The target is a bacterial cupin domain-containing protein.

Target sequence: MKIQRVITAEGKTGVATKVDTIDTATVDFLTNIWGFDKVPDLPRTPEQVLGEYKPLGMFGPLGGIRVDLFTLAPETPDGPAPLERAASVDMGTPGMVPGREGDGMHRTDSIDLAIVMDGEVNAGYPGEDGQVHELTLRTGDLIVNNGTFHSWHNRSTSPSTILFVVLAAERKAA

Starting binder, a 71-residue minibinder: SVPVDYKLLEEVLLDVLEENGGMSGITAQEVADKVVSEVVARIAEILGEEMDDEYRREARQRLSHIMIRFL

This is the structural model for those sequences.
């Protein structure tokens, strides 16, 4: 899909802008579209924010954000195979805790907004009844993950595009 | 065509991620835009095989399933 990105700044006589197009068809499945490591002071000048954006990683330090697009392919009838290594390793996701082995359930030390931009996604979570529940989120729907265990599936027949807004968060000891 | 091996995809993807700073660093390098091409190229070298478009399409699908488990 094509997404218009508009960035604004305080120009000398009015609002200055940069407008470009992010085309998810030109990347495999992951695009960082905005972020910073610390909430900056205002005002923001054209010289500070309207230059070429340098993509960042999907997770950053406390006080920053990451805004990313992810394209999730539909699952096959046999589903994804259980992960053997990825379920047991930390690949730089802050506070990553895998859930039950092989089920894709996990949590991170972040507060995430996940917005469905195109298609649909199935968001799983372990309910208080001891059962895994699943929600179908369609284009325009969102979920706010407050550092809780969750999973992502695409049980439809078409790719889905998800916008993630990720805020690193400190987890207090239990 | 060469069948997709999930274990090999997972191992090579994790090597690519580790070399590029994990999930915090991956998009800071242009590798993130071409993760499928990088993984497939390494697998082609490991197996001594040339990978076709069917392999690449299936690999992309499976790699998205692996990658989203870090989100």
């Amino acid at each position: 899909m094509k997404i218009q990105r508009v960035i604004t700044a305080e120009g000398k006589t009015g609002v200055a802008t940069k407008v470009d197009t992010i085309d998810t068809a030109t990347v495999d499945f992951l695009t960082n579209i905005w972020g910073f490591d610390k909430v900056p002071d205002l005002p923001r000048t054209p010289e500070q924010v309207l230059g070429e954006y340098k993509p960042l990683g999907m997770f950053g330090p406390l006080g920053g954000i990451r805004v990313d697009l992810f394209t999730l392919a539909p699952e096959t009838p046999d589903g994804p195979a259980p992960l053997e290594r990825a379920a047991s390793v930390d690949m730089g996701t802050p506070g990553m805790v895998p859930g039950r082995e092989g089920d894709g359930m996990h949590r991170t030390d972040s507060i995430d907004l996940a917005i469905v931009m195109d298609g649909e996604v199935n968001a799983g979570y372990p309910g208080e009844d001891g059962q895994v529940h699943e929600l179908t989120l369609r284009t325009g729907d969102l979920i706010v993950n407050n550092g809780t265990f969750h999973s992502w599936h695409n049980r439809s027949t078409s790719p889905s595009t998800i916008l993630f807004v990720v805020l690193a968060a400190e987890r207090k000891a239990a | 065509s060469v069948p997709v091996d999930y274990k090999l995809l997972e191992e090579v993807l994790l090597d690519v991620l580790e070399e590029n700073g994990g999930m915090s660093g991956i998009t800071a390098q242009e590798v993130a835009d071409k993760v499928v091409s990088e993984v497939v190229a390494r697998i082609a070298e490991i197996l001594g095989e040339e990978m076709d478009d069917e392999y690449r399409r299936e690999a992309r699908q499976r790699l998205s399933h692996i990658m989203i488990r870090f989100l």

All structures and binding outcomes here are computational predictions, and none comes from an assay.

## Trial 1: E10R/L71G

E10R/L71G was predicted to weaken binding severely. In the starting design, the binder's E10 rested against target L83, while its C-terminal L71 nestled among target M58, F59, F70 and F164. The variant could not be placed on the target with confidence. Glycine leaves nothing to fill that hydrophobic pocket, a plausible cause, but the charge reversal at position 10 may also have mattered.

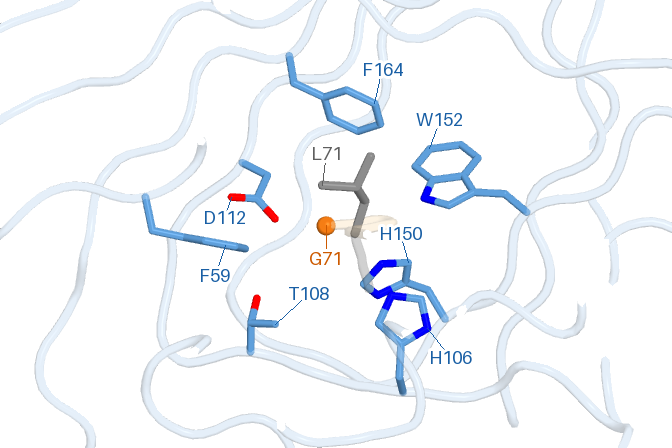
L71G near target F59, H106, W152 and F164, with the old side chain in gray, the new residue in orange and target residues in blue. The close-ups each come from a single predicted structure, whose polar contacts are dashed; the description keeps to bonds found in a majority of the models.

## Trial 2: E10Q

With E10Q, the binder's predicted hold on the target tightened. Glutamine, in the binder's first helix, kept glutamate's contact with target L83 and added hydrogen bonds to the backbone of target A81 and P82. An amide can donate hydrogen bonds where a carboxylate cannot, which may suit this loop. Elsewhere, binder Y6 gained a hydrogen bond to target T76, and binder S24 lost one to target G92. The variant became the incumbent.

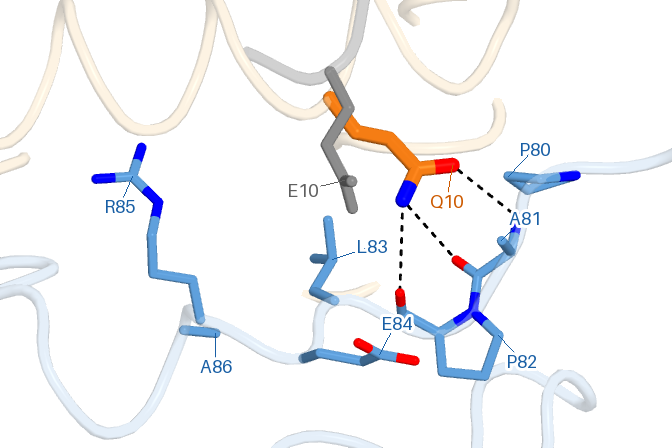
E10Q beside target A81, P82 and L83.

## Trial 3: L71Y

L71Y yielded a binder expected to grip the target more firmly than the incumbent. Tyrosine kept leucine's contacts with target F59, F70 and F164 and its backbone hydrogen bonds to target H150 and W152. It lost touch with target M58, but reached L30 and V166 and formed a hydrogen bond to D68. The pocket seems to suit a larger ring with a polar tip. L71Y was carried forward alongside E10Q.

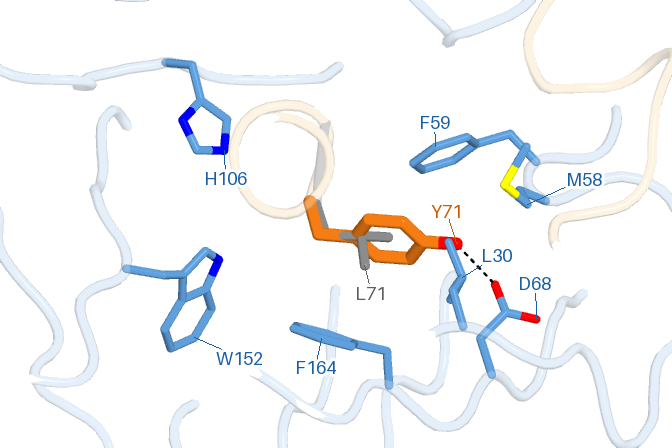
L71Y among target L30, F59, D68 and F164.

## Trial 4: S64W

The modelled S64W complex bound far less tightly than the incumbent. Serine, on the binder's third helix, had fitted against target F29, F70 and L72 and hydrogen-bonded to the backbone of A73. With tryptophan, the binder adopted a different pose, leaving the new ring against target L83, A86 and A87. The original site probably had no room for such bulk. The mutation was dropped.

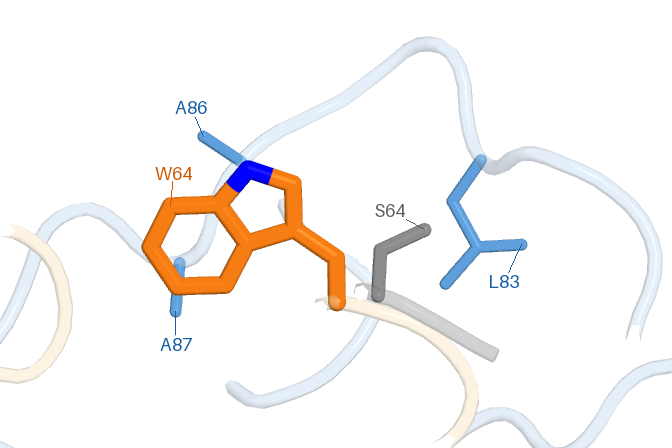
S64W near target L83, A86 and A87, with the old binder laid onto the new pose.

## Trial 5: L17A/H65Q

With L17A/H65Q, the binder's predicted engagement with the target was badly impaired. Binder L17 had leaned on target M91. Binder H65 had hydrogen-bonded to the backbone of target A73 and P74 and touched E75 and P80. No reliable pose emerged for the variant, so this trial alone could not separate the shortened hydrophobic side chain from the replaced ring. The incumbent stayed.

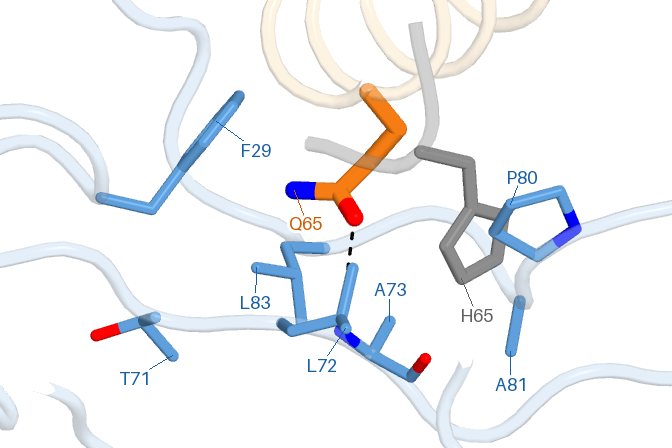
H65Q near target L72, A73 and P80.

## Trial 6: H65M/M67G

With H65M/M67G, predicted binding weakened sharply. Methionine cannot match the hydrogen bonding of binder H65, and glycine removes the side chain that binder M67 had laid against target F29, M58 and F70. Glycine also tends to destabilize helices. Any of these could have contributed, but the variant's placement was too uncertain to say, and it was discarded.

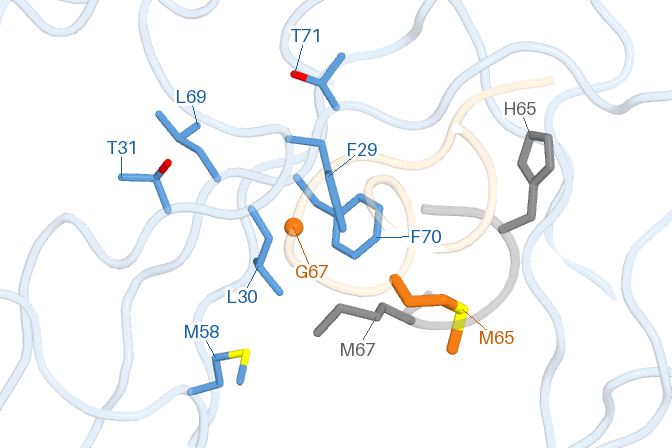
H65M/M67G near target F29, M58 and F70, with the variant laid onto the earlier design's pose.

## Trial 7: R56K

R56K had essentially no effect on predicted binding. Neither arginine nor lysine made a lasting contact with the target from this spot on the binder's third helix. A swap that conserves charge away from the interface would be expected to matter little. The incumbent kept R56.

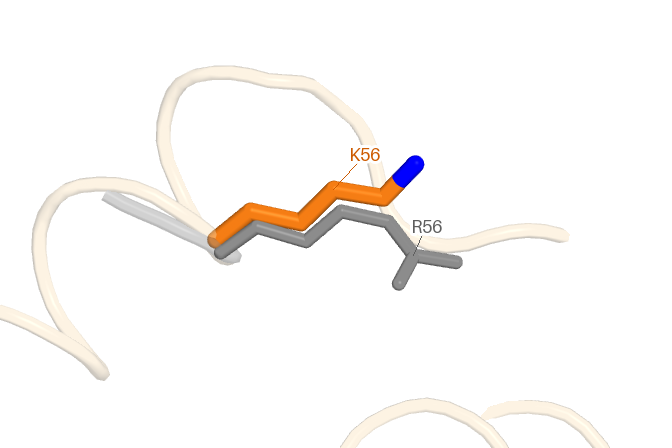
R56K, with no target residue close enough to be drawn.

## Trial 8: H65Q

With H65Q alone, the binder's modelled hold on the target was about unchanged. Glutamine preserved histidine's hydrogen bond to the backbone of target P74 and its contact with E75, while giving up A73 and P80. Elsewhere, binder E11 gained a salt bridge to target R85. This tolerance suggests that the loss in trial 5 came from L17A, or from the combination. H65Q was not retained.

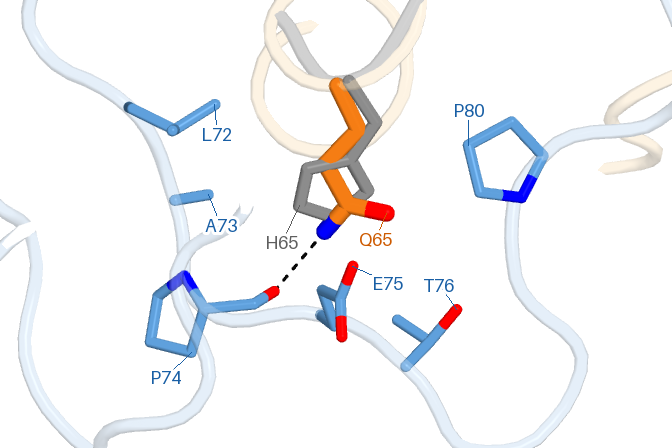
H65Q beside target A73, P74, E75 and P80.

## Trial 9: Y6E/S24A

Y6E/S24A produced a binder predicted to grip the target far less firmly. Binder Y6 had lain along target D78, G79 and P80 and hydrogen-bonded to T76, whereas glutamate touched only A81. Binder position 24 merely grazed the target loop around M58 with either side chain. Losing the ring and introducing a negative charge near target D78 looks the likelier cause, though the mutations were not tested separately. Both were dropped.

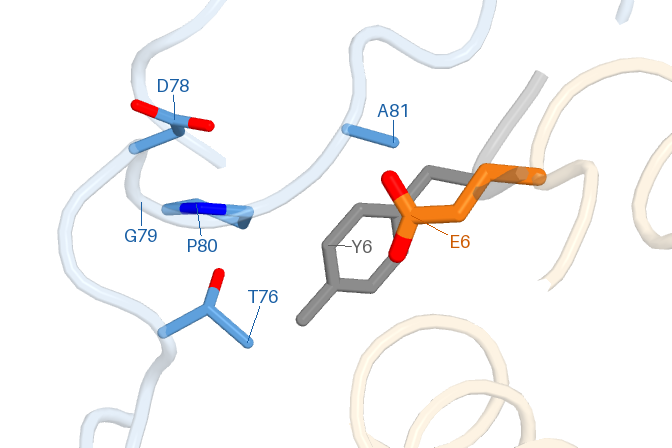
Y6E near target T76, D78, P80 and A81.

## Trial 10: M23F

The M23F complex was computed to bind about as tightly as the incumbent. In this binder loop, phenylalanine kept methionine's backbone hydrogen bonds to target M58 and M91 and its nonpolar contacts with M58 and F59, although it no longer pressed against M91 and G92. Because the backbone does the hydrogen bonding, either hydrophobic side chain may serve. M23 stayed.

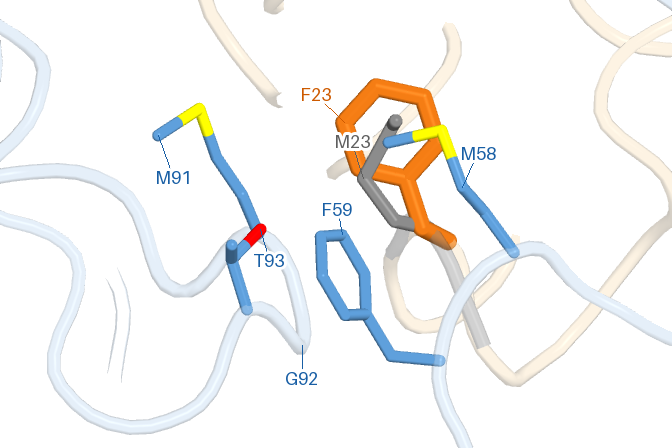
M23F among target M58, F59, M91 and G92.

## Trial 11: L14F

With L14F, the binder's engagement with the target was predicted to be preserved. Leucine, in the first helix, had touched target R85 and M91, while phenylalanine lay against L83 instead. This looked like an even exchange of contacts, and the incumbent stood.

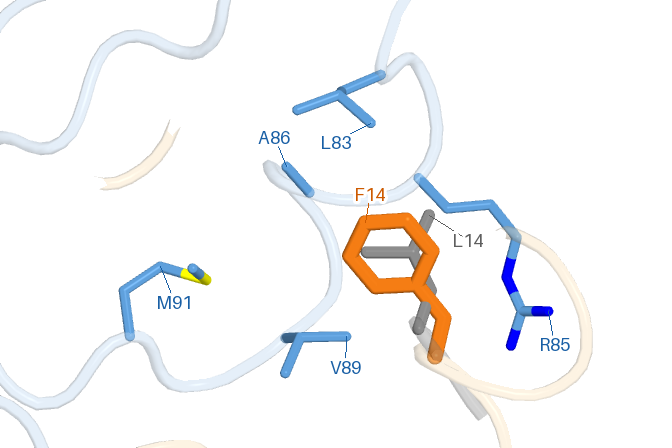
L14F near target L83, R85 and M91.

## Trial 12: L14Y/Y71G

With L14Y/Y71G, modelled binding fell steeply. The variant replaced the binder leucine beside target R85 and M91, and removed the terminal tyrosine that filled the aromatic pocket and hydrogen-bonded to target D68. As in trial 1, glycine at binder position 71 came with no dependable pose. That repetition suggests the emptied pocket was costly, though L14Y could share the blame. Neither mutation was kept.

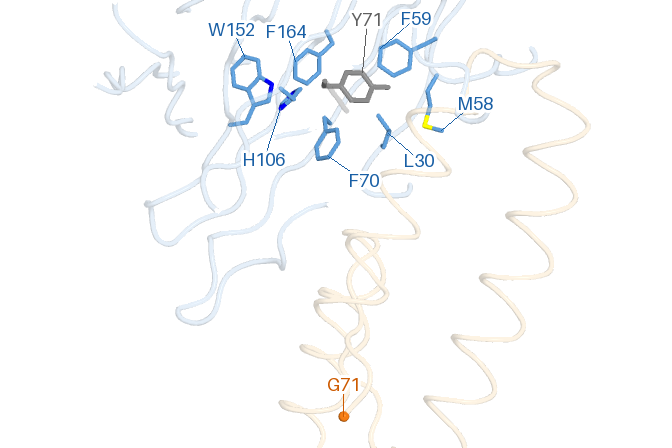
Y71G near target L30, F59, F70 and F164, with the variant laid onto the earlier design's pose.

## Trial 13: D5S/L14F

D5S/L14F improved predicted binding. This time binder F14 spread across target L83, A87, S88 and M91, where leucine had met R85 and M91. In the binder's second helix, A28 and Q29 also gained contact with target N32. Binder position 5 had no persistent target contact as aspartate or serine, so the contacts do not explain its role. Since L14F alone had been neutral, the gain may reflect D5S or the two together. The pair joined E10Q and L71Y in the incumbent.

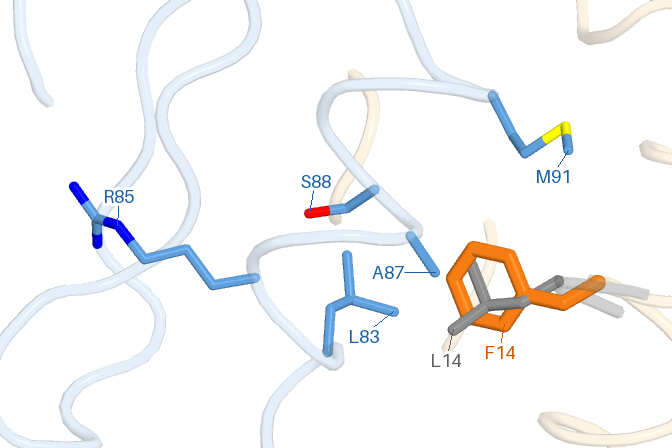
L14F against target L83, A87, S88 and M91.

## Trial 14: S64T/Y71L

With S64T/Y71L, the binder's predicted hold loosened greatly. Threonine kept serine's contacts with target F29, F70, L72 and A73. Leucine still occupied the terminal pocket, but lost tyrosine's hydrogen bond to target D68 and its reach to V166. The direction agrees with trial 3, though threonine's extra methyl group may also have crowded a tight site. The incumbent was unchanged.

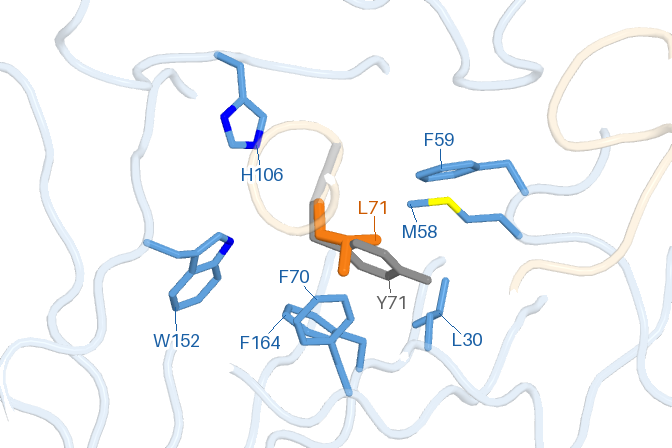
Y71L among target L30, M58, F59, F70 and F164.

## Trial 15: Q10E/R62M

Q10E/R62M gave a binder expected to grip the target much less firmly. Binder Q10 had rested on target L83, though its earlier hydrogen bonds were no longer evident, and glutamate only brushed P82 and L83. Methionine lost binder R62's salt bridge to target D78 and made no stable contact in return. Both mutations make the binder more negative near an acidic target loop, which may have hurt, but their shares are unknown. Both were dropped.

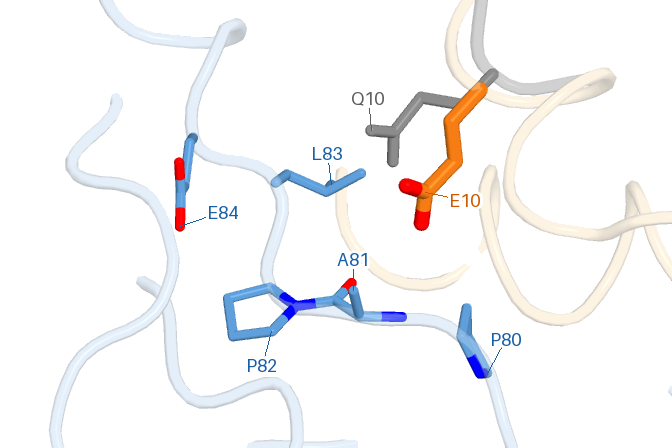
Q10E beside target P82 and L83.

## What the predictions favor

The best design came from trial 13 and carried D5S/E10Q/L14F/L71Y. It was predicted to bind far better than the starting design, with a confidently modelled interface.

Final sequence: SVPVSYKLLQEVLFDVLEENGGMSGITAQEVADKVVSEVVARIAEILGEEMDDEYRREARQRLSHIMIRFY

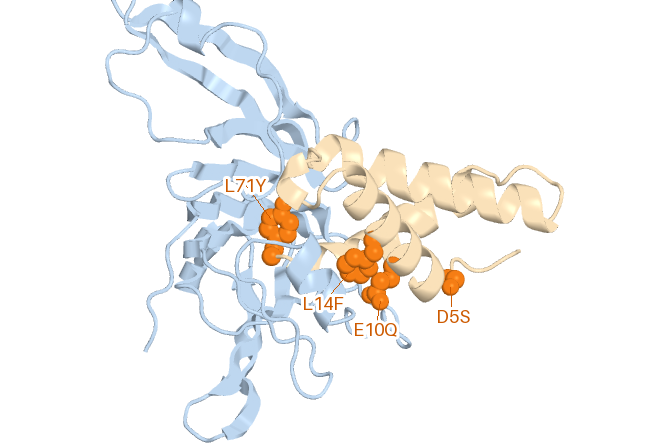
The whole final complex, with the target in pale blue, the binder in pale orange and side chains that differ from the start as orange spheres.

The predictions favor tyrosine over leucine at binder position 71, where its ring fills the pocket lined by target F59, F70 and F164 and its hydroxyl can reach D68. Along the binder's third helix, they favor a small residue at 64 and accept histidine or glutamine at 65. In the models, hydrophobic M67 and I68 cover target F70, while R60 and R62 pair with target D28 and D78.

On the binder's first helix, neutral glutamine was preferred to glutamate at 10. The best design also had Y6 along the target loop around P80, and hydrophobic F14 and L17 against target M91, with F14 helping only in company with S5, if at all. In the binder's loop, position 23 accepted methionine or phenylalanine beside target M58 and F59.

The clearest thing to avoid is a bulky residue at binder position 64. On weaker evidence from paired mutations, the predictions also disfavor glycine at 67 or 71, alanine at 17, glutamate at 6 and losing the arginine at 62.